Side-chain changes in an antibody Fv against a uracil-DNA glycosylase-like protein

An arginine on a loop near the C-terminus stands out in the site studied here, on a uracil-DNA glycosylase-like domain-containing protein. The site also takes in N-terminal loops and a helical stretch of mixed acidic and nonpolar character. All structures and outcomes below are a model's predictions, and none comes from an experiment.

Target: MRNVTDRPANPFGFDPGCEQYVAGYGDANAHFHVVGDHPGVHGGVDSGIPFTDCEAGDRLQRALVDAGLLLEAGTPPTVDKTYFSYLHMCVADGTPDSRSYDDLEPLFDSELRAITAHVLLPVGERATRHVFSIATSERTDDIDMDERHATEVAGAGWLVYPIKEPTTWDTDDEKRLVRALEALLASDYRREADLGRFLPNDDPYLVR

Starting Fv: VH: EVQLLESGGGLVQPGGSLRLSCAASGFDFEYFRMNWVRQAPGKGLEWVSSISTDGGSTYYADSVKGRFTISRDNSKNTLYLQMNSLRAEDTAVYYCAGEYPPVNGMVWGQGTTVTVSS VL: DIQMTQSPSSLSASVGDRVTITCRSSQRIRFYLNWYQQKPGKAPKLLIFVAKFRASGVPSRFRGSGSETDFTLTISGLQPEDSATYYCQQNFNYPFTFGGGTKVEIK

Numbering runs sequentially along each chain. Antibody residues are marked VH or VL, and unmarked residues belong to the target. Each mutant is built on, and compared with, the best design so far, called the reference. The first reference is the starting Fv, which the model cannot place with confidence.

The mutant VH Thr53Pro/VL Asn91Ser is more likely to bind, by the model, and becomes the reference. A credible pose appears, with VH Pro53 in CDR-H2 grazing Asp194 and VL Ser91 in CDR-L3 grazing Pro200. Proline restricts a loop and serine takes less room than asparagine, so the gain may come from loop shape, but neither change can be credited alone.

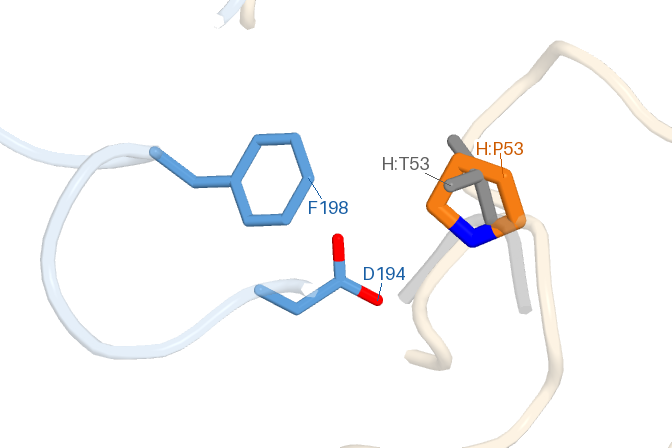
VH Thr53Pro near target Asp194 and Phe198, with the old binder laid onto the new pose; old side chains are gray, new ones orange and target residues blue. Throughout, dashed lines are the polar contacts of just the one model drawn; some don't hold up in repeat predictions, and the text doesn't count them.

VL Phe31Leu/Tyr94Thr scores far below the reference. In CDR-L1, VL Phe31 rests on Pro106 and Asp109, while in CDR-L3, VL Tyr94 lies against Leu199. With both rings replaced by smaller side chains, no reliable pose remains, perhaps because too little surface is covered.

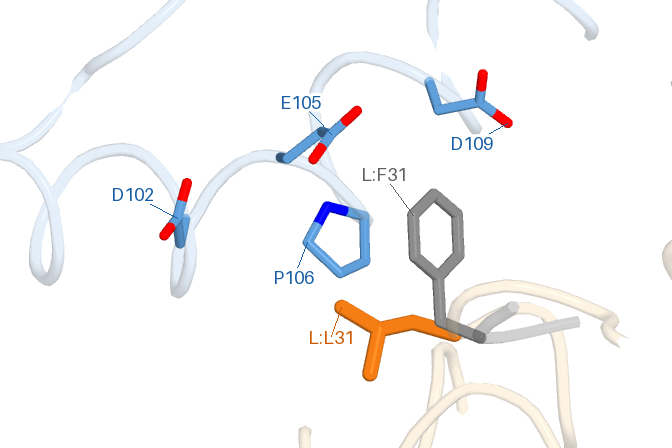
VL Phe31Leu, laid onto the reference pose, near target Glu105, Pro106 and Asp109.

VH Tyr59Gln is favored by the calculation and is carried forward. Neither side chain at this CDR-H2 position makes lasting contact with the target. The pose shifts and VH Pro102 loses its packing on Phe14, so the contacts do not explain the gain.

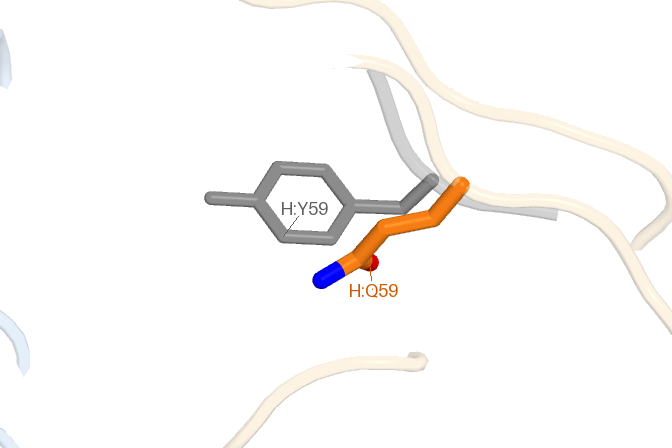
VH Tyr59Gln, with the old binder laid onto the new pose and no target residue close enough to draw.

With VH Tyr31Lys/VL Phe31Tyr, predicted binding is weaker. In CDR-H1, VH Tyr31 packs against Met1 and Arg2, whereas the lysine hydrogen-bonds to the backbone of Ile115 in a shifted pose. The VL tyrosine keeps the phenylalanine's contacts with Pro106 and Asp109 but not with Glu105. One new hydrogen bond apparently does not repay the lost packing.

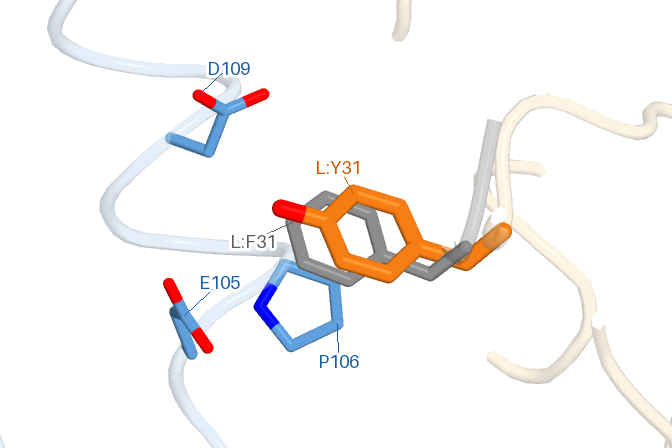
VL Phe31Tyr beside target Glu105, Pro106 and Asp109.

The calculation strongly disfavors VH Pro102Met. This CDR-H3 proline sits against Phe12, and with methionine the model finds no convincing complex. Methionine is also nonpolar, so the proline's compact shape or its restraint on the backbone is probably what matters.

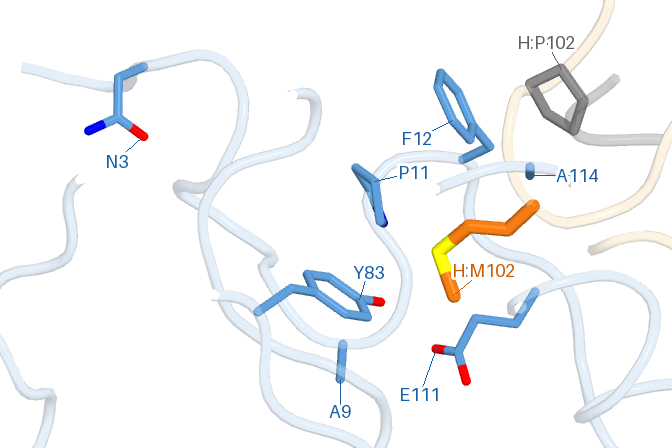
VH Pro102Met with nearby target residues, including Pro11, Phe12 and Ala114.

VL Phe53Met is much less likely to bind, by the model. From CDR-L2, the phenylalanine covers Pro16, Pro106 and Leu107, a nonpolar patch where a target loop meets the helical stretch. Methionine leaves the pose uncertain, suggesting that a flexible chain is a poor substitute for a broad, rigid ring.

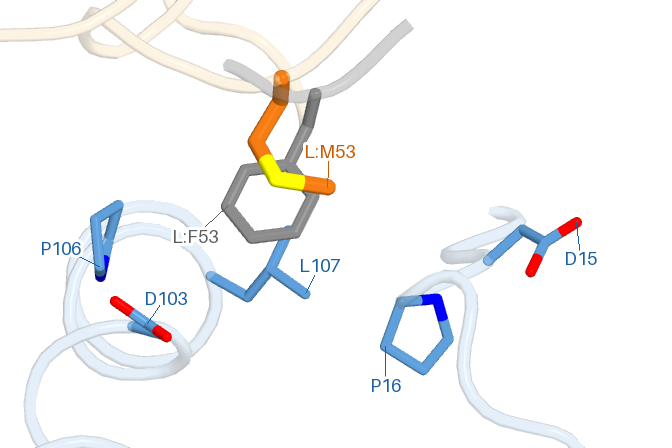
VL Phe53Met near target Pro16, Pro106 and Leu107.

VH Asn104Ile/VL Phe31His scores below the reference. In CDR-H3, VH Asn104 only brushes Ser110, while the isoleucine packs on Phe12 and Phe14. The VL histidine gives up Glu105, stays on Pro106 and Asp109, and adds a hydrogen bond to Asp109. As the pose moves, VH gains contacts with Met1, Asn3 and Asn29, but VH Pro102 leaves Phe12 and VL Tyr32 stops packing on Asp109 and Pro200. Attractive local contacts need not add up to a better design.

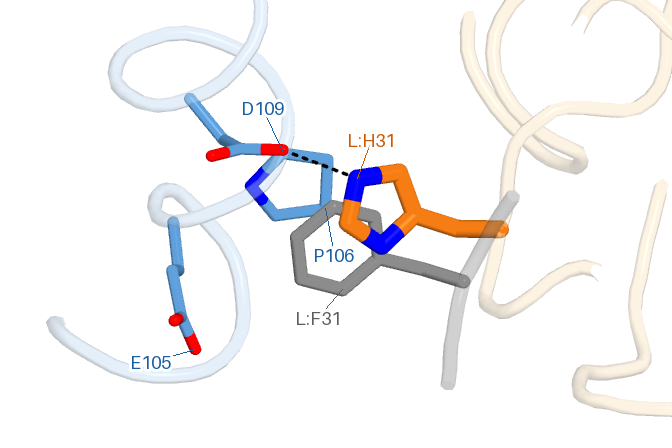
VL Phe31His beside target Glu105, Pro106 and Asp109.

Predicted binding is far weaker for VL Lys52Phe. This CDR-L2 lysine packs against Asp103, forms a salt bridge with it and hydrogen-bonds to its backbone. Phenylalanine can supply neither the charge nor the hydrogen bond, which plausibly explains why the model can no longer place the Fv.

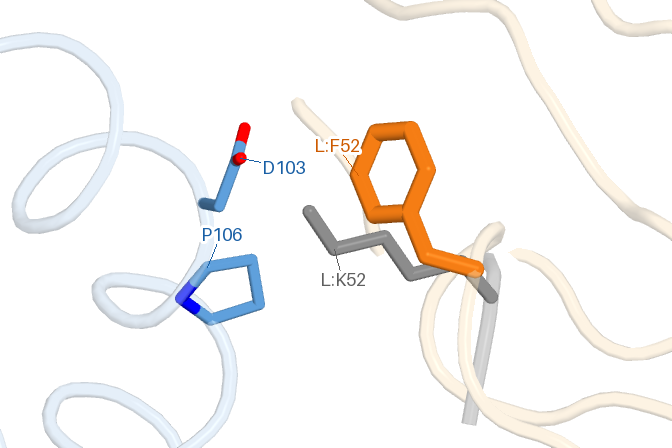
VL Lys52Phe near target Asp103 and Pro106.

VL Phe53Val is disfavored by the calculation. A pose survives, but valine reaches only Leu107 and misses Pro16 and Pro106. The Fv shifts, bringing VH Pro102 onto Phe14 and Ser110, while the framework residue VL Phe49 comes off Phe14 and Leu107, and VL Lys52 loses its packing on Asp103. Together with the methionine result, this suggests that the patch needs the ring's shape as well as its hydrophobicity.

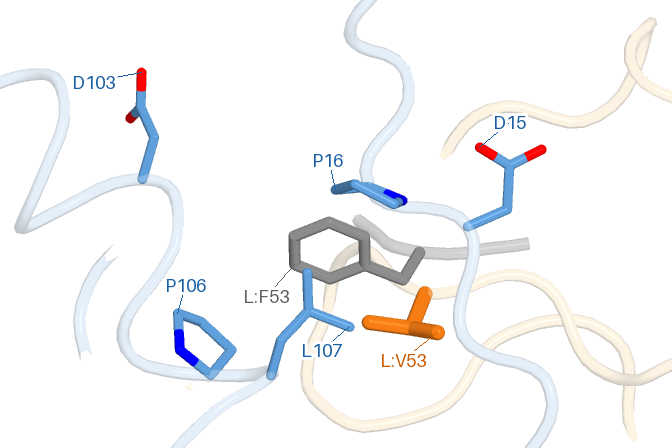
VL Phe53Val near target Pro16, Pro106 and Leu107.

VL Arg30Phe/Tyr32Ser falls far below the reference in the calculation. In CDR-L1, VL Arg30 forms a salt bridge with Glu105, and VL Tyr32 hydrogen-bonds to Asp109 while packing on it and on Pro200. The mutant has no dependable pose. Phenylalanine lacks the charge and serine lacks the reach, so either loss could be responsible.

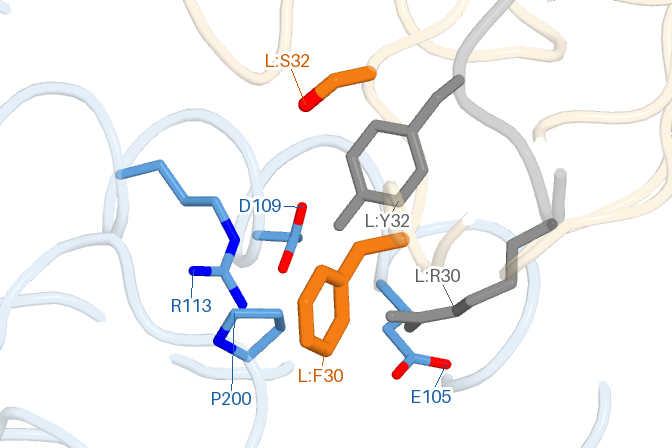
VL Arg30Phe/Tyr32Ser near target Glu105, Asp109, Arg113 and Pro200.

By the model, VH Phe32Lys/VL Phe31Leu is far less likely to bind. VH Phe32 in CDR-H1 only skims Arg2, whereas VL Phe31 lies across Glu105, Pro106 and Asp109. The mutant cannot be placed with confidence. Both designs with leucine at VL position 31 lose their pose, which hints that a ring belongs there, although a lysine near Arg2 could also be repelled.

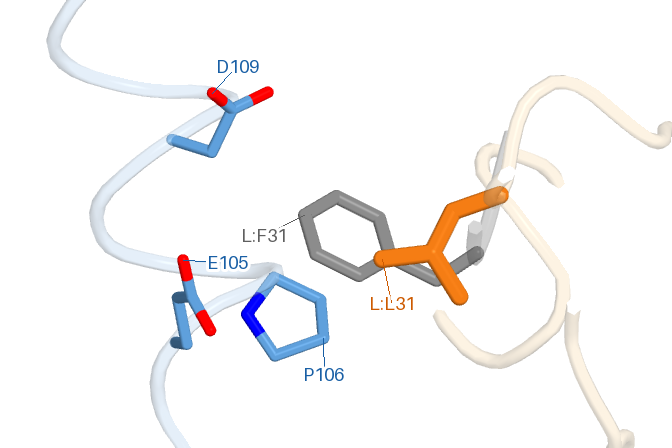
VL Phe31Leu, laid onto the reference pose, near target Glu105, Pro106 and Asp109.

VH Pro101Arg/VL Val50Trp is heavily disfavored by the calculation. VH Pro101 in CDR-H3 fits against Ala114, and VL Val50 in CDR-L2 against Pro106. Both replacements are much bulkier, and crowding at either spot could account for the absence of a clear pose.

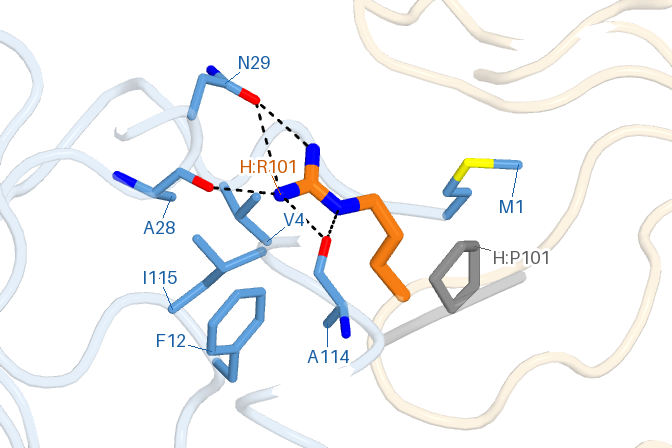
VH Pro101Arg with nearby target residues, including Val4, Phe12 and Ala114.

For VL Phe31His/Phe96Asp, predicted binding is much stronger, and this mutant becomes the reference. In CDR-L3, VL position 96 trades packing on Leu199 for a salt bridge with Arg197. The histidine again leaves Glu105, packs on Pro106 and Asp109, and hydrogen-bonds to Asp109. In the shifted pose, VH Glu99 also pairs with Arg197, VH Phe32 meets Val4, and VH Pro101 takes over Phe12 from VH Pro102, while VL Tyr32 loses its packing on Asp109 and Pro200. Since the histidine also appears in a disfavored mutant, the two carboxylates on Arg197 are an appealing explanation, but the aspartate is not tested alone.

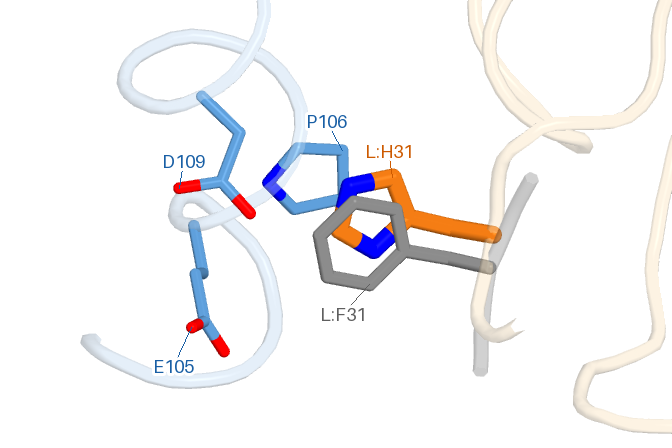
VL Phe31His beside target Glu105, Pro106 and Asp109.

VH Phe27His/Asp28Tyr scores well below the new reference. In CDR-H1, VH position 27 has no persistent target contact with either side chain. VH Asp28 lightly touches Arg2, Asn3 and Val4, and the tyrosine settles on Val4. Meanwhile VH Phe32 loses Val4, VH Pro101 loses Ala114, and VH Asn104 loses a hydrogen bond to the Phe12 backbone. The new ring may displace a better partner, or the histidine may unsettle the loop.

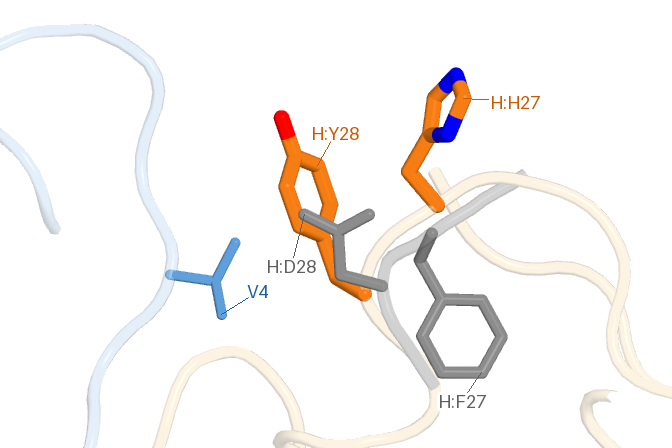
VH Phe27His/Asp28Tyr near target Val4, with the old binder laid onto the new pose.

The model rates VH Tyr31His/Phe32Leu as much less likely to bind. The original CDR-H1 rings pack on Arg2 and Val4, respectively, and neither smaller replacement keeps a stable contact. The pose shifts, adding packing of VH Pro102 on Phe12 and VL His31 on Glu105. However, VH Asn104 loses its Phe12 hydrogen bond and Phe14 packing, and VL Phe49 leaves Leu107. The rings appear to help position the whole Fv.

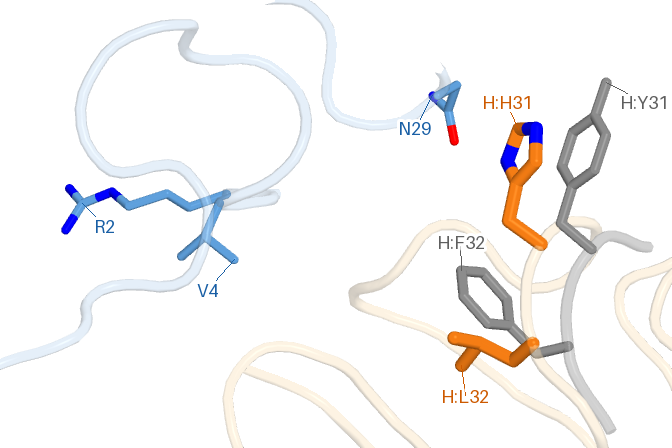
VH Tyr31His/Phe32Leu near target Arg2, Val4 and Asn29.

VL His31Tyr/Tyr32Phe gives far weaker predicted binding. Locally little is lost: the new tyrosine keeps the histidine's packing and hydrogen bond, and the phenylalanine stays on Arg113 and adds Leu199. The likelier cost lies in the shifted pose. Although VH Pro102 gains Phe12, VH Tyr31 moves from Arg2 to Asn29, VH Asn104 loses its Phe12 hydrogen bond and Phe14 packing, and VH Asp28 approaches the like-charged Asp6.

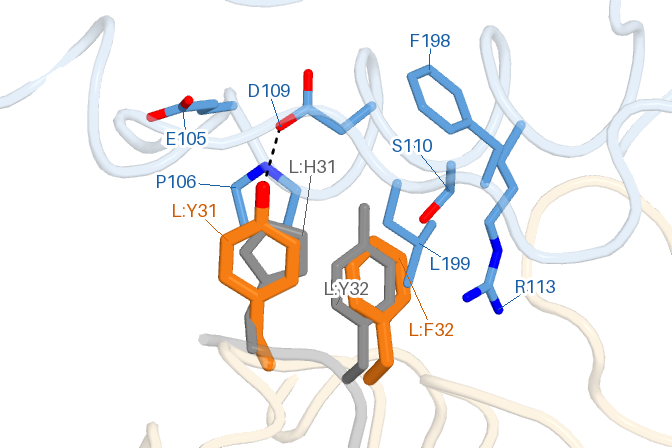
VL His31Tyr/Tyr32Phe with nearby target residues, including Pro106, Asp109, Arg113 and Leu199.

The best design overall carries VH Thr53Pro/Tyr59Gln and VL Phe31His/Asn91Ser/Phe96Asp. The model places it confidently and rates it far more likely to bind than the starting Fv.

Final Fv: VH: EVQLLESGGGLVQPGGSLRLSCAASGFDFEYFRMNWVRQAPGKGLEWVSSISPDGGSTQYADSVKGRFTISRDNSKNTLYLQMNSLRAEDTAVYYCAGEYPPVNGMVWGQGTTVTVSS VL: DIQMTQSPSSLSASVGDRVTITCRSSQRIRHYLNWYQQKPGKAPKLLIFVAKFRASGVPSRFRGSGSETDFTLTISGLQPEDSATYYCQQSFNYPDTFGGGTKVEIK

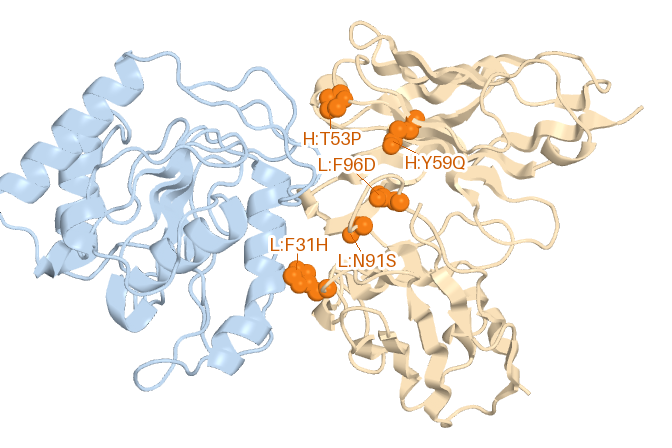
The final complex, with the target pale blue, the binder pale orange and side chains that differ from the start as orange spheres.

The predictions favor a binder that matches this target's charges. Arg197 takes salt bridges from VH Glu99 and VL Asp96, along with packing and a hydrogen bond from VL Tyr94, and VL Ser91 makes backbone hydrogen bonds with Arg113 and Arg197. The acidic helical face suits positive charges and hydrogen-bond donors: VL Lys52 for Asp103, VL Arg30 for Glu105 and Asp109, and VL His31 for Asp109.

Elsewhere the predictions favor a close fit. Rings at VL Phe53 and VL Phe49 cover the patch of Phe14, Pro16, Pro106 and Leu107, VL Tyr32 lies on Arg113, and VH Tyr31 and VH Phe32 hold Arg2 and Val4. Compact residues suit VL Val50, VH Pro101 and VH Pro102, with VH Asn104 bonding to the Phe12 backbone. The calculations argue against shrinking the contact rings, enlarging the compact residues or removing the basic side chains, and against accepting a new local contact when it costs established ones across the interface.